# Substitutions in a minibinder against the DsbD N-terminal domain

The target was a gammaproteobacterial protein containing a thiol:disulfide interchange protein DsbD N-terminal domain, and the sequence used may be only one domain of it.

Target sequence: MQKISNKYTFFILMLISLSAFATEKIQSILGDERVIPPEQAFKFNYLINNNTLKLIWEIEPGYYMYKDSFALISDHKISPINIDKIKWIVKEDPFLGIKKVIYNKVEIEYDVESSLSRLDNQKVSMNVEYQGCKENTYCYPIKSTVIFL

Starting 74-residue minibinder: MSEKERLLEQVLSYPEVRARLEEVEAAFERGERISPNDFYILKYLGKAREVIERGGSLEELRAYVRNFLIQTFL

Backbone model:
């Protein structure tokens, strides 16, 4: 972890701060409405095991995530291994209509062997996109966050 | 001026909200493509104005304003 540049550390902290400032601003304007940061509603973690990148979200009760919002953005296309094996729920929601969603927890797996085999003392970074909503209340925009391999 | 109209006017008076709306409306008037966020900013603002026009509840207005602010700030 000593190799994380000050630029990346500052950027990560700035992104977290922006979401907290944004929701605090919304609450200030509305006076009593609680809007939590998307990072709190969809607690994201990731790990790598045997060249499989596993993306994990713990989803706050009363919230859900859209199947079609999940994306792994890198310099080449990497498709998820397991997306069709997840037990998605078909929902008609007031925001995007009929969509496949998931509650409570979701784990999405990617084969990143080709990404890791290119290692030449440089870190590999990718962006993870996701989107979810508070049921019948509000929907967050698509969220993007950086991961390091 | 009704309580609903006062709430919406207060929300739209915030400089950050006005600035974002001016950018979105200007891009739309120029025929430029707007982002999904910008589309929903306009949609939820329109829904909020509809609530006021038809005499809907303050609670319904606050719900649309909340979604408008979420698209604006998040």
């Amino acid at each position: 972890m000593q190799k994380i540049s000050n630029k990346y550390t500052f950027f990560i902290l700035m992104l977290i701060s922006l979401s907290a400032f944004a929701t605090e601003k919304i609450q200030s304007i509305l006076g009593d409405e609680r809007v939590i940061p998307p990072e709190q509603a969809f607690k994201f973690n990731y790990l790598i095991n045997n060249n499989t990148l596993k993306l994990i979200w713990e989803i706050e009760p009363g919230y859900y995530m859209y199947k079609d919002s999940f994306a792994l953005i890198s310099d080449h296309k990497i498709s998820p291994i397991n997306i069709d094996k997840i037990k998605w729920i078909v929902k008609e929601d007031p925001f995007l209509g009929i969509k496949k969603v998931i509650y409570n927890k979701v784990e999405i797996e990617y084969d990143v062997e080709s990404s890791l085999s290119r290692l030449d003392n440089q870190k590999v970074s990718m962006n993870v996109e996701y989107q979810g909503c508070k049921e019948n209340t509000y929907c967050y925009p698509i969220k993007s966050t950086v991961i390091f391999l | 001026m009704s309580e609903k109209e006062r709430l919406l006017e207060q929300v739209l008076s915030y400089p950050e909200v006005r600035a974002r709306l001016e950018e979105v409306e200007a891009a739309f008037e120029r025929g430029e493509r707007i982002s999904p966020n910008d589309f929903y900013i306009l949609k939820y603002l329109g829904k909020a104005r509809e609530v006021i026009e038809r005499g809907g509840s303050l609670e319904e207005l606050r719900a649309y304003v909340r979604n408008f602010l979420i698209q604006t700030f998040l």

The site combined a helical stretch of the target, around I26, I29 and L30, with strand and loop residues around F95 and from T137 to I142. Each mutant was made from the best design so far, the baseline, and compared with it. All structures and binding effects described here were computed, and none was measured.

## R62W/I70Y

In binder helix 4, R62 formed a salt bridge with target D32 and a hydrogen bond to the target L30 backbone, while I70 rested on target V35 and Y138. The mutant was a much poorer predicted binder and was dropped. It could not be placed reliably on the target. Lost charge pairing or added bulk could have been responsible.

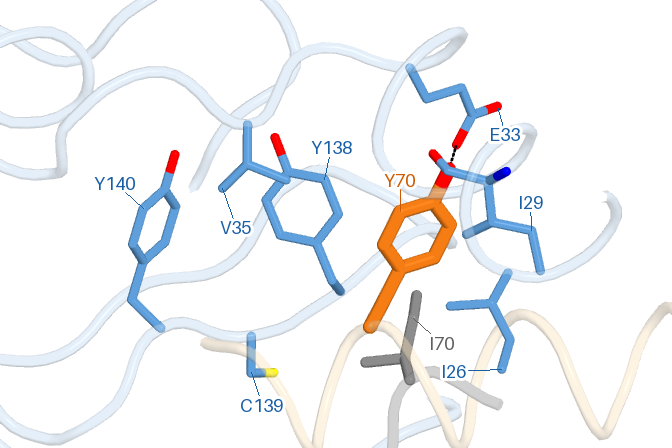
I70Y near target V35 and Y138, with the old side chain gray, the new one orange and target residues blue. In every panel, a dashed line is a polar contact in that particular model; only those that persist from model to model count as bonds in the text.

## N67W

Binder N67, in helix 4, touched target Y138 and hydrogen-bonded to the target T137 backbone. Predicted affinity decreased, so asparagine stayed. Tryptophan kept both interactions and added packing against target F95 and T137, but binder F73 lost target A22. The large ring may have shifted the helix.

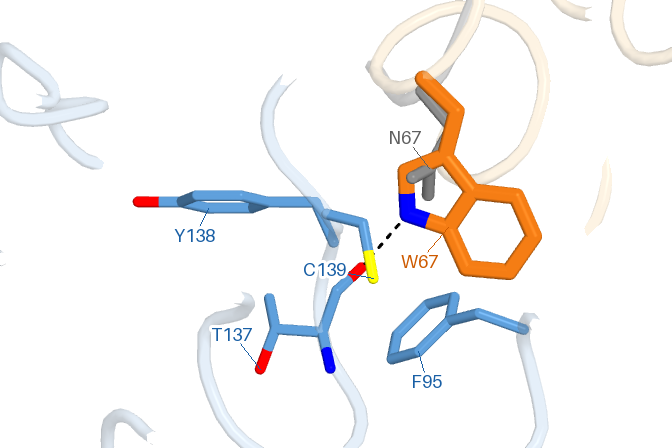
N67W with target F95, T137 and Y138.

## I70F

Binder I70 lay against target V35 and Y138. Phenylalanine was predicted to diminish binding sharply and was rejected. No dependable complex emerged. Since both side chains are hydrophobic, the ring's size or shape was the likely problem.

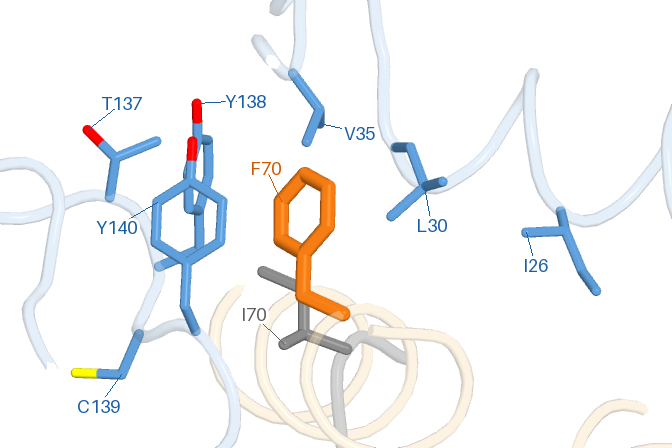
I70F near target V35, Y138 and Y140.

## A63Y

Binder A63, in helix 4, had no consistent target contact. The mutant was a better predicted binder and became the baseline. Tyrosine reached target T137, while in binder helix 3, N37 gained target I142, and Y40 and K43 gained target F95. The larger side chain probably extended the interface enough to outweigh losses, including binder R66's salt bridge to target E33.

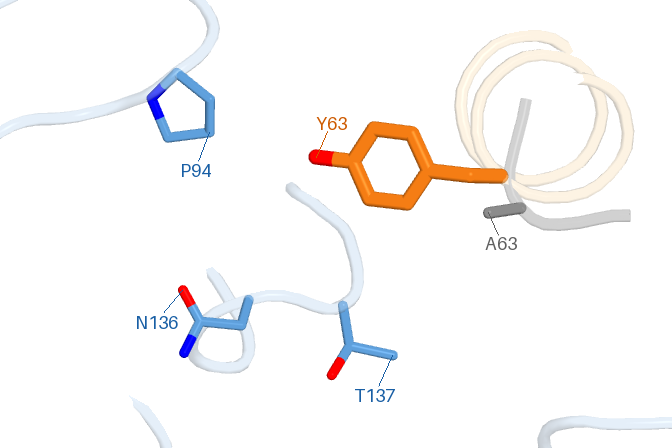
A63Y beside target P94, N136 and T137.

## Y44H/L74Q

Binder Y44, in helix 3, touched target F95, and the terminal L74 nestled among target S19, A22, T23, P38, Y140 and P141. Predicted affinity decreased steeply, and the baseline stood. Histidine still met F95, but glutamine retained only P141. A polar amide plausibly suited this largely nonpolar pocket poorly, though Y44H may have contributed.

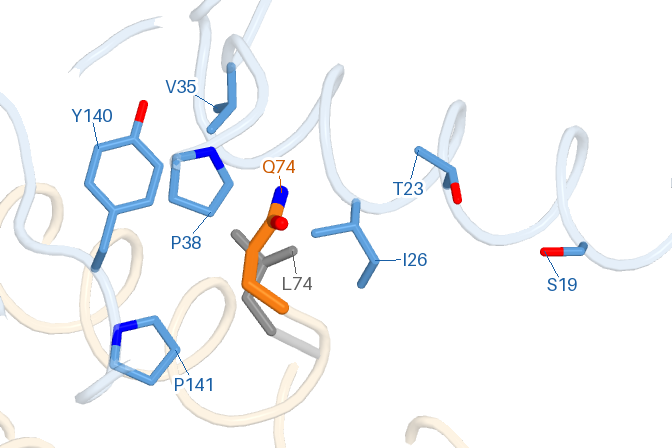
L74Q among target T23, P38, Y140 and P141.

## P36H

Binder P36, in helix 3, contacted target I142. Histidine was predicted to diminish binding and was not kept. It still touched I142, but neighboring binder N37 lost both its packing and its backbone hydrogen bond there. Proline's rigidity may have helped position N37.

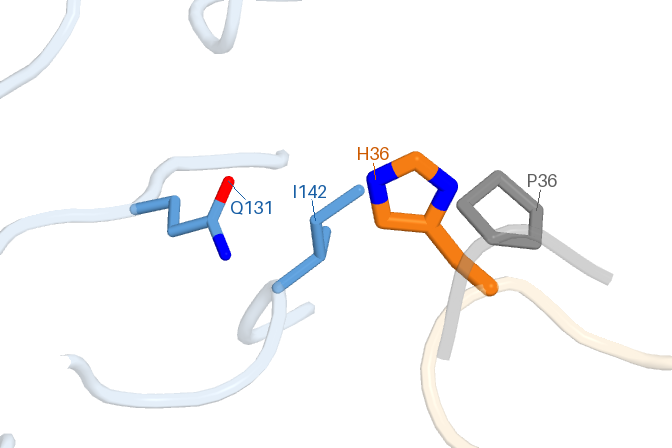
P36H near target Q131 and I142.

## E29A/F39A

Neither binder E29, in helix 2, nor F39, in helix 3, engaged the target steadily. Predicted affinity increased, and both substitutions joined the baseline. The alanines made no lasting contacts either, but binder Y40 gained a hydrogen bond to target Q131. Helix 3 may have settled differently, through either substitution or both.

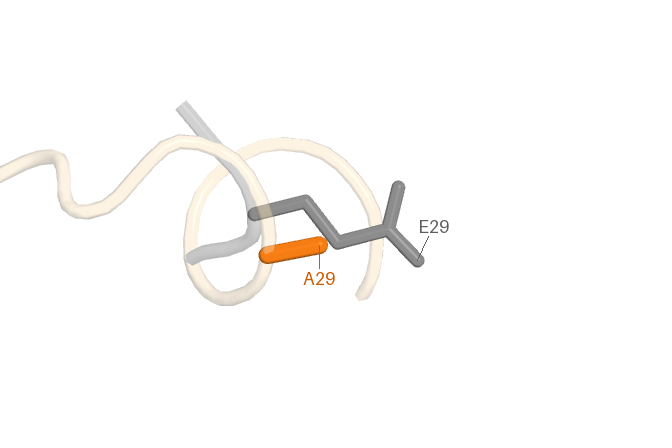
E29A, with no target residue close enough to draw.

## I70Y

Binder I70 now sat against target V35, Y138 and Y140. Tyrosine gave a far poorer predicted binder and was discarded. As with phenylalanine, the bound arrangement was uncertain, suggesting too little room for a ring. This substitution alone could have accounted for the R62W/I70Y result.

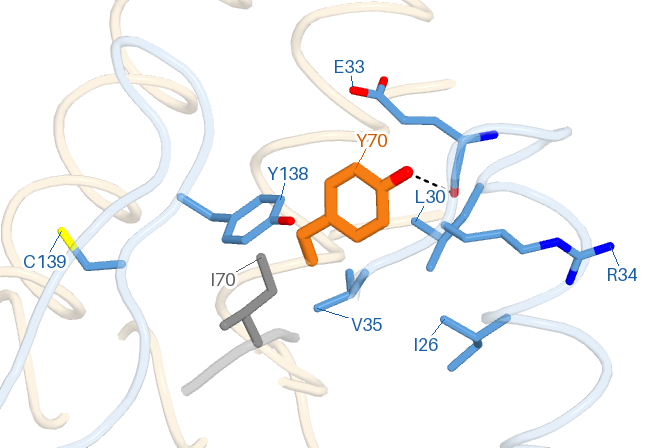
I70Y near target L30, V35 and Y138.

## N37W

Binder N37 packed against target P141 and I142 and hydrogen-bonded to the I142 backbone. A large decrease in predicted affinity ruled the mutant out. Tryptophan kept only the I142 packing, while binder P36 lost target I142 and binder Y40 lost target Q131. The ring probably could not reproduce the small amide's fit against the backbone.

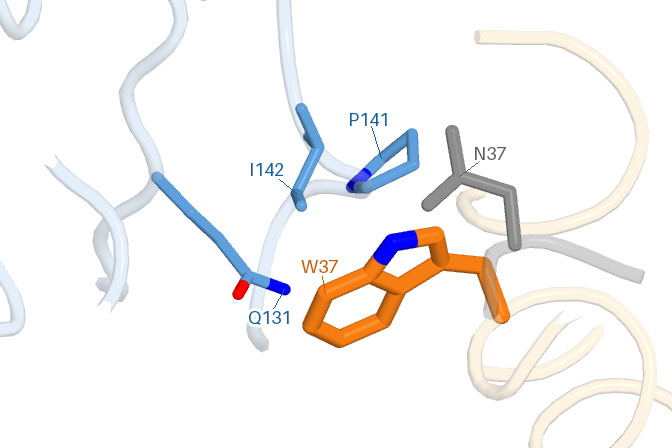
N37W with target Q131, P141 and I142.

## E16S/I70V

Binder E16, in helix 2, formed a salt bridge with target K25, and I70 contacted target V35, Y138 and Y140. Predicted affinity was essentially unchanged, so the baseline remained. Serine only grazed K25, whereas valine preserved isoleucine's contacts. A smaller branched side chain apparently fitted, and the salt bridge seemed dispensable in this pairing.

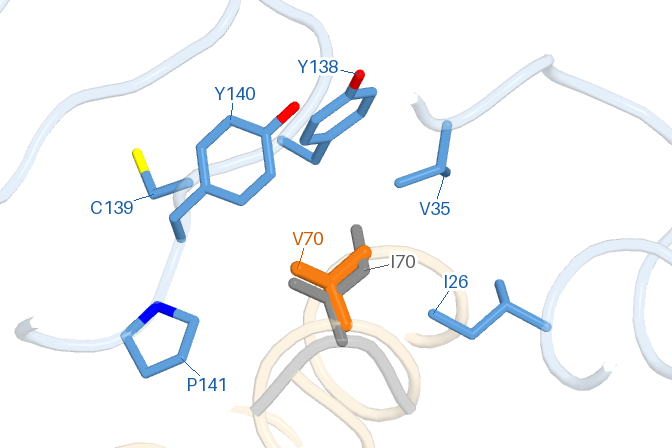
I70V against target V35, Y138 and Y140.

## N37R/L74Q

Binder N37 held target P141 and I142, and L74 occupied the pocket between the target's helical stretch and Y140. The pair was predicted to diminish binding greatly and was set aside. No trustworthy placement was found. Arginine may have been too long and glutamine too polar, but their effects were not separated.

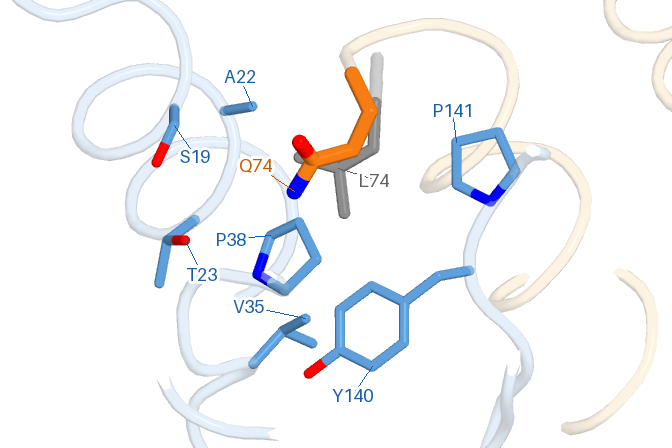
L74Q near target A22, T23, P38 and Y140.

## Q10E/A26G

Binder Q10, in helix 1, and A26, in helix 2, both lacked stable target contacts. Together the substitutions were predicted to boost binding and were carried forward. Neither new residue engaged the target, and the contacts did not explain the gain.

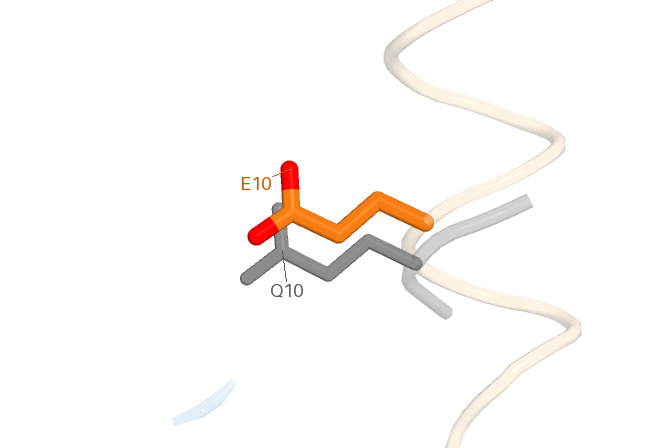
Q10E, too far from the target for any of its residues to be drawn.

## N67Q/L69M

In binder helix 4, N67 touched target Y138 and now hydrogen-bonded to the target C139 backbone, while L69 covered target I26, I29 and L30. This was a much poorer predicted binder and went no further. The binder sat differently, with glutamine merely brushing target E33 and T137 and methionine keeping only I26. Either longer side chain could have disturbed the helix's seating.

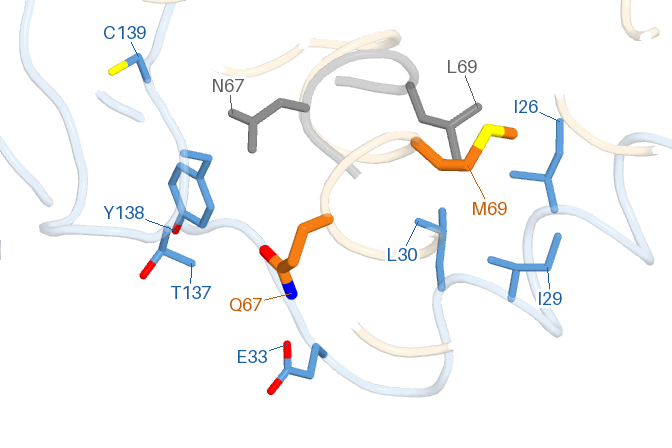
N67Q/L69M near target I26, I29, L30, T137 and Y138.

## N37D

Binder N37 lay on target P141 and I142, with its hydrogen bond to the I142 backbone. Predicted affinity decreased markedly, so asparagine was retained. Aspartate scarcely reached either residue, and binder P36 and Y40 lost target I142. Size alone was evidently insufficient: aspartate is similar in shape, but it is charged and its side chain cannot donate a hydrogen bond.

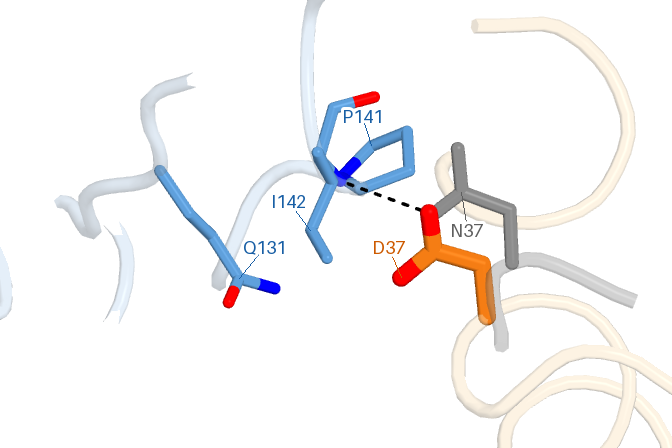
N37D beside target P141 and I142.

## N67G

Binder N67 contacted target Y138 and the target C139 backbone. Predicted binding stayed about level, and the baseline was kept. Glycine made no steady contact, while binder Y63 gained target P94 and binder R66 traded target L30 for V35. Position 67 seemed to tolerate losing its side chain better than gaining bulk.

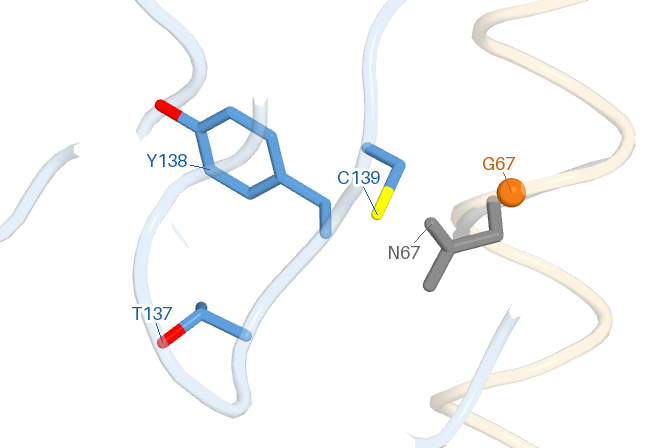
N67G near target T137, Y138 and C139.

## Y63Q/F73E

In binder helix 4, Y63 touched target T137, and F73 lay across target K25, I26 and I29. The substitutions were predicted to diminish binding severely and were not adopted. Glutamine met target F95 and hydrogen-bonded to the target N136 backbone, while glutamate left the target helix for P141. A charge was probably a poor match for the isoleucines, although losing tyrosine may also have mattered.

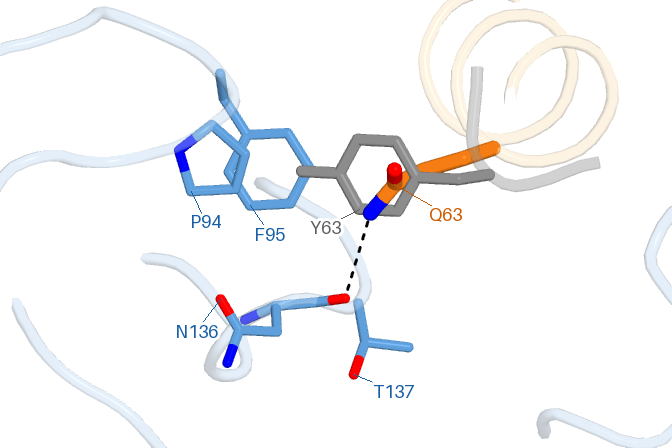
Y63Q with target F95, N136 and T137.

## V11Y/V65W

Binder V11, in helix 1, only skimmed target I29, and V65, in helix 4, packed against target L30. The result was a far poorer predicted binder, leaving the baseline in place. Tyrosine found no steady partner, tryptophan hardly touched I29 and L30, and binder R62 lost its salt bridge to target D32. One or both rings may have crowded the binder's own helices.

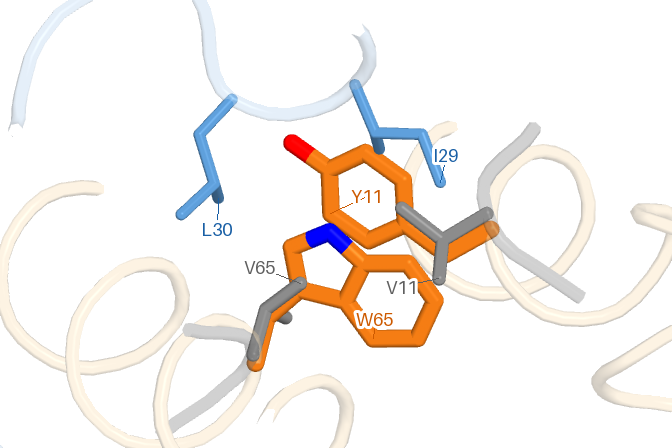
V11Y/V65W near target I29 and L30.

## Y63R/Q71K

Binder Y63 rested on target T137, while Q71, in helix 4, touched target P141 and hydrogen-bonded to the target C139 backbone. Predicted affinity decreased substantially, and the pair was rejected. Lysine kept those interactions and added target Y140, but arginine made only marginal contact with T137, and binder Y40 lost target F95. Losing tyrosine's packing was a plausible cause, though a cost from lysine's charge could not be excluded.

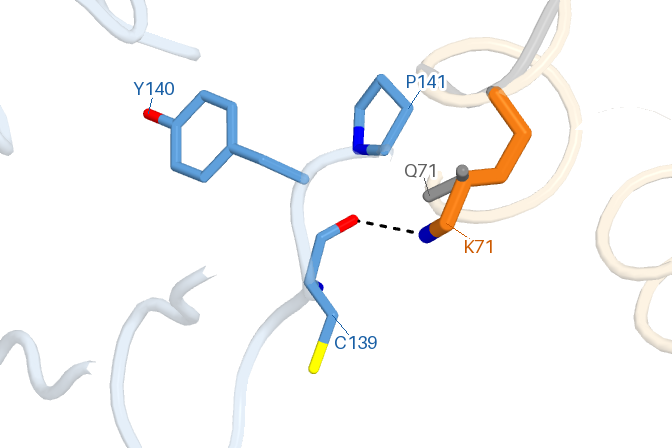
Q71K against target C139, Y140 and P141.

## The final design and the target's preferences

The best design carried Q10E/A26G/E29A/F39A/A63Y. It was a far better predicted binder than the starting design, with a confidently modelled interface.

Final sequence: MSEKERLLEEVLSYPEVRARLEEVEGAFARGERISPNDAYILKYLGKAREVIERGGSLEELRYYVRNFLIQTFL

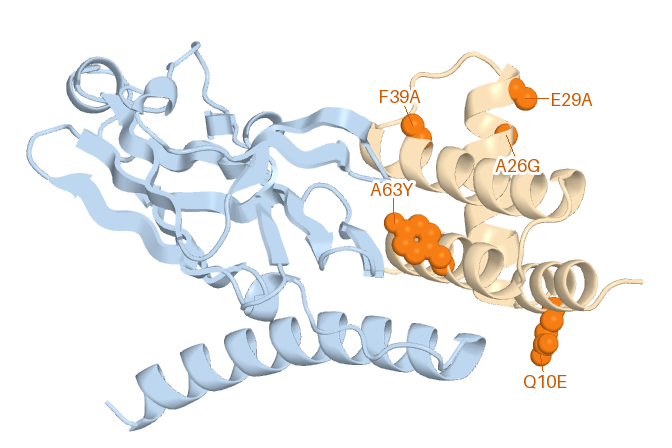
The final complex, with the target pale blue, the binder pale orange and side chains that differ from the start as orange spheres.

The predictions favored a hydrophobic face on binder helix 4 and the chain's end. Binder V65, L69 and F73 covered the target's I26/I29/L30 patch, and L74 filled the pocket beside target Y140 and P141. Binder position 70 suited a branched aliphatic residue, isoleucine or valine, against target V35 and Y138. Alongside this face, tyrosine was favored at binder position 63 against target T137, binder R62 and R66 paired with target D32, and binder Q71 bonded to the target C139 backbone.

On binder helix 3, the predictions favored P36 and the neutral amide of N37 against target I142, with Y40, K43 and Y44 meeting target F95.

They argued against aromatic rings at binder position 70, tryptophan at 37 or 67, aspartate at 37 and histidine at 36. Polar replacements for binder F73 and L74, and added bulk at V11 and V65, also looked unfavorable, although these were tested only in paired substitutions.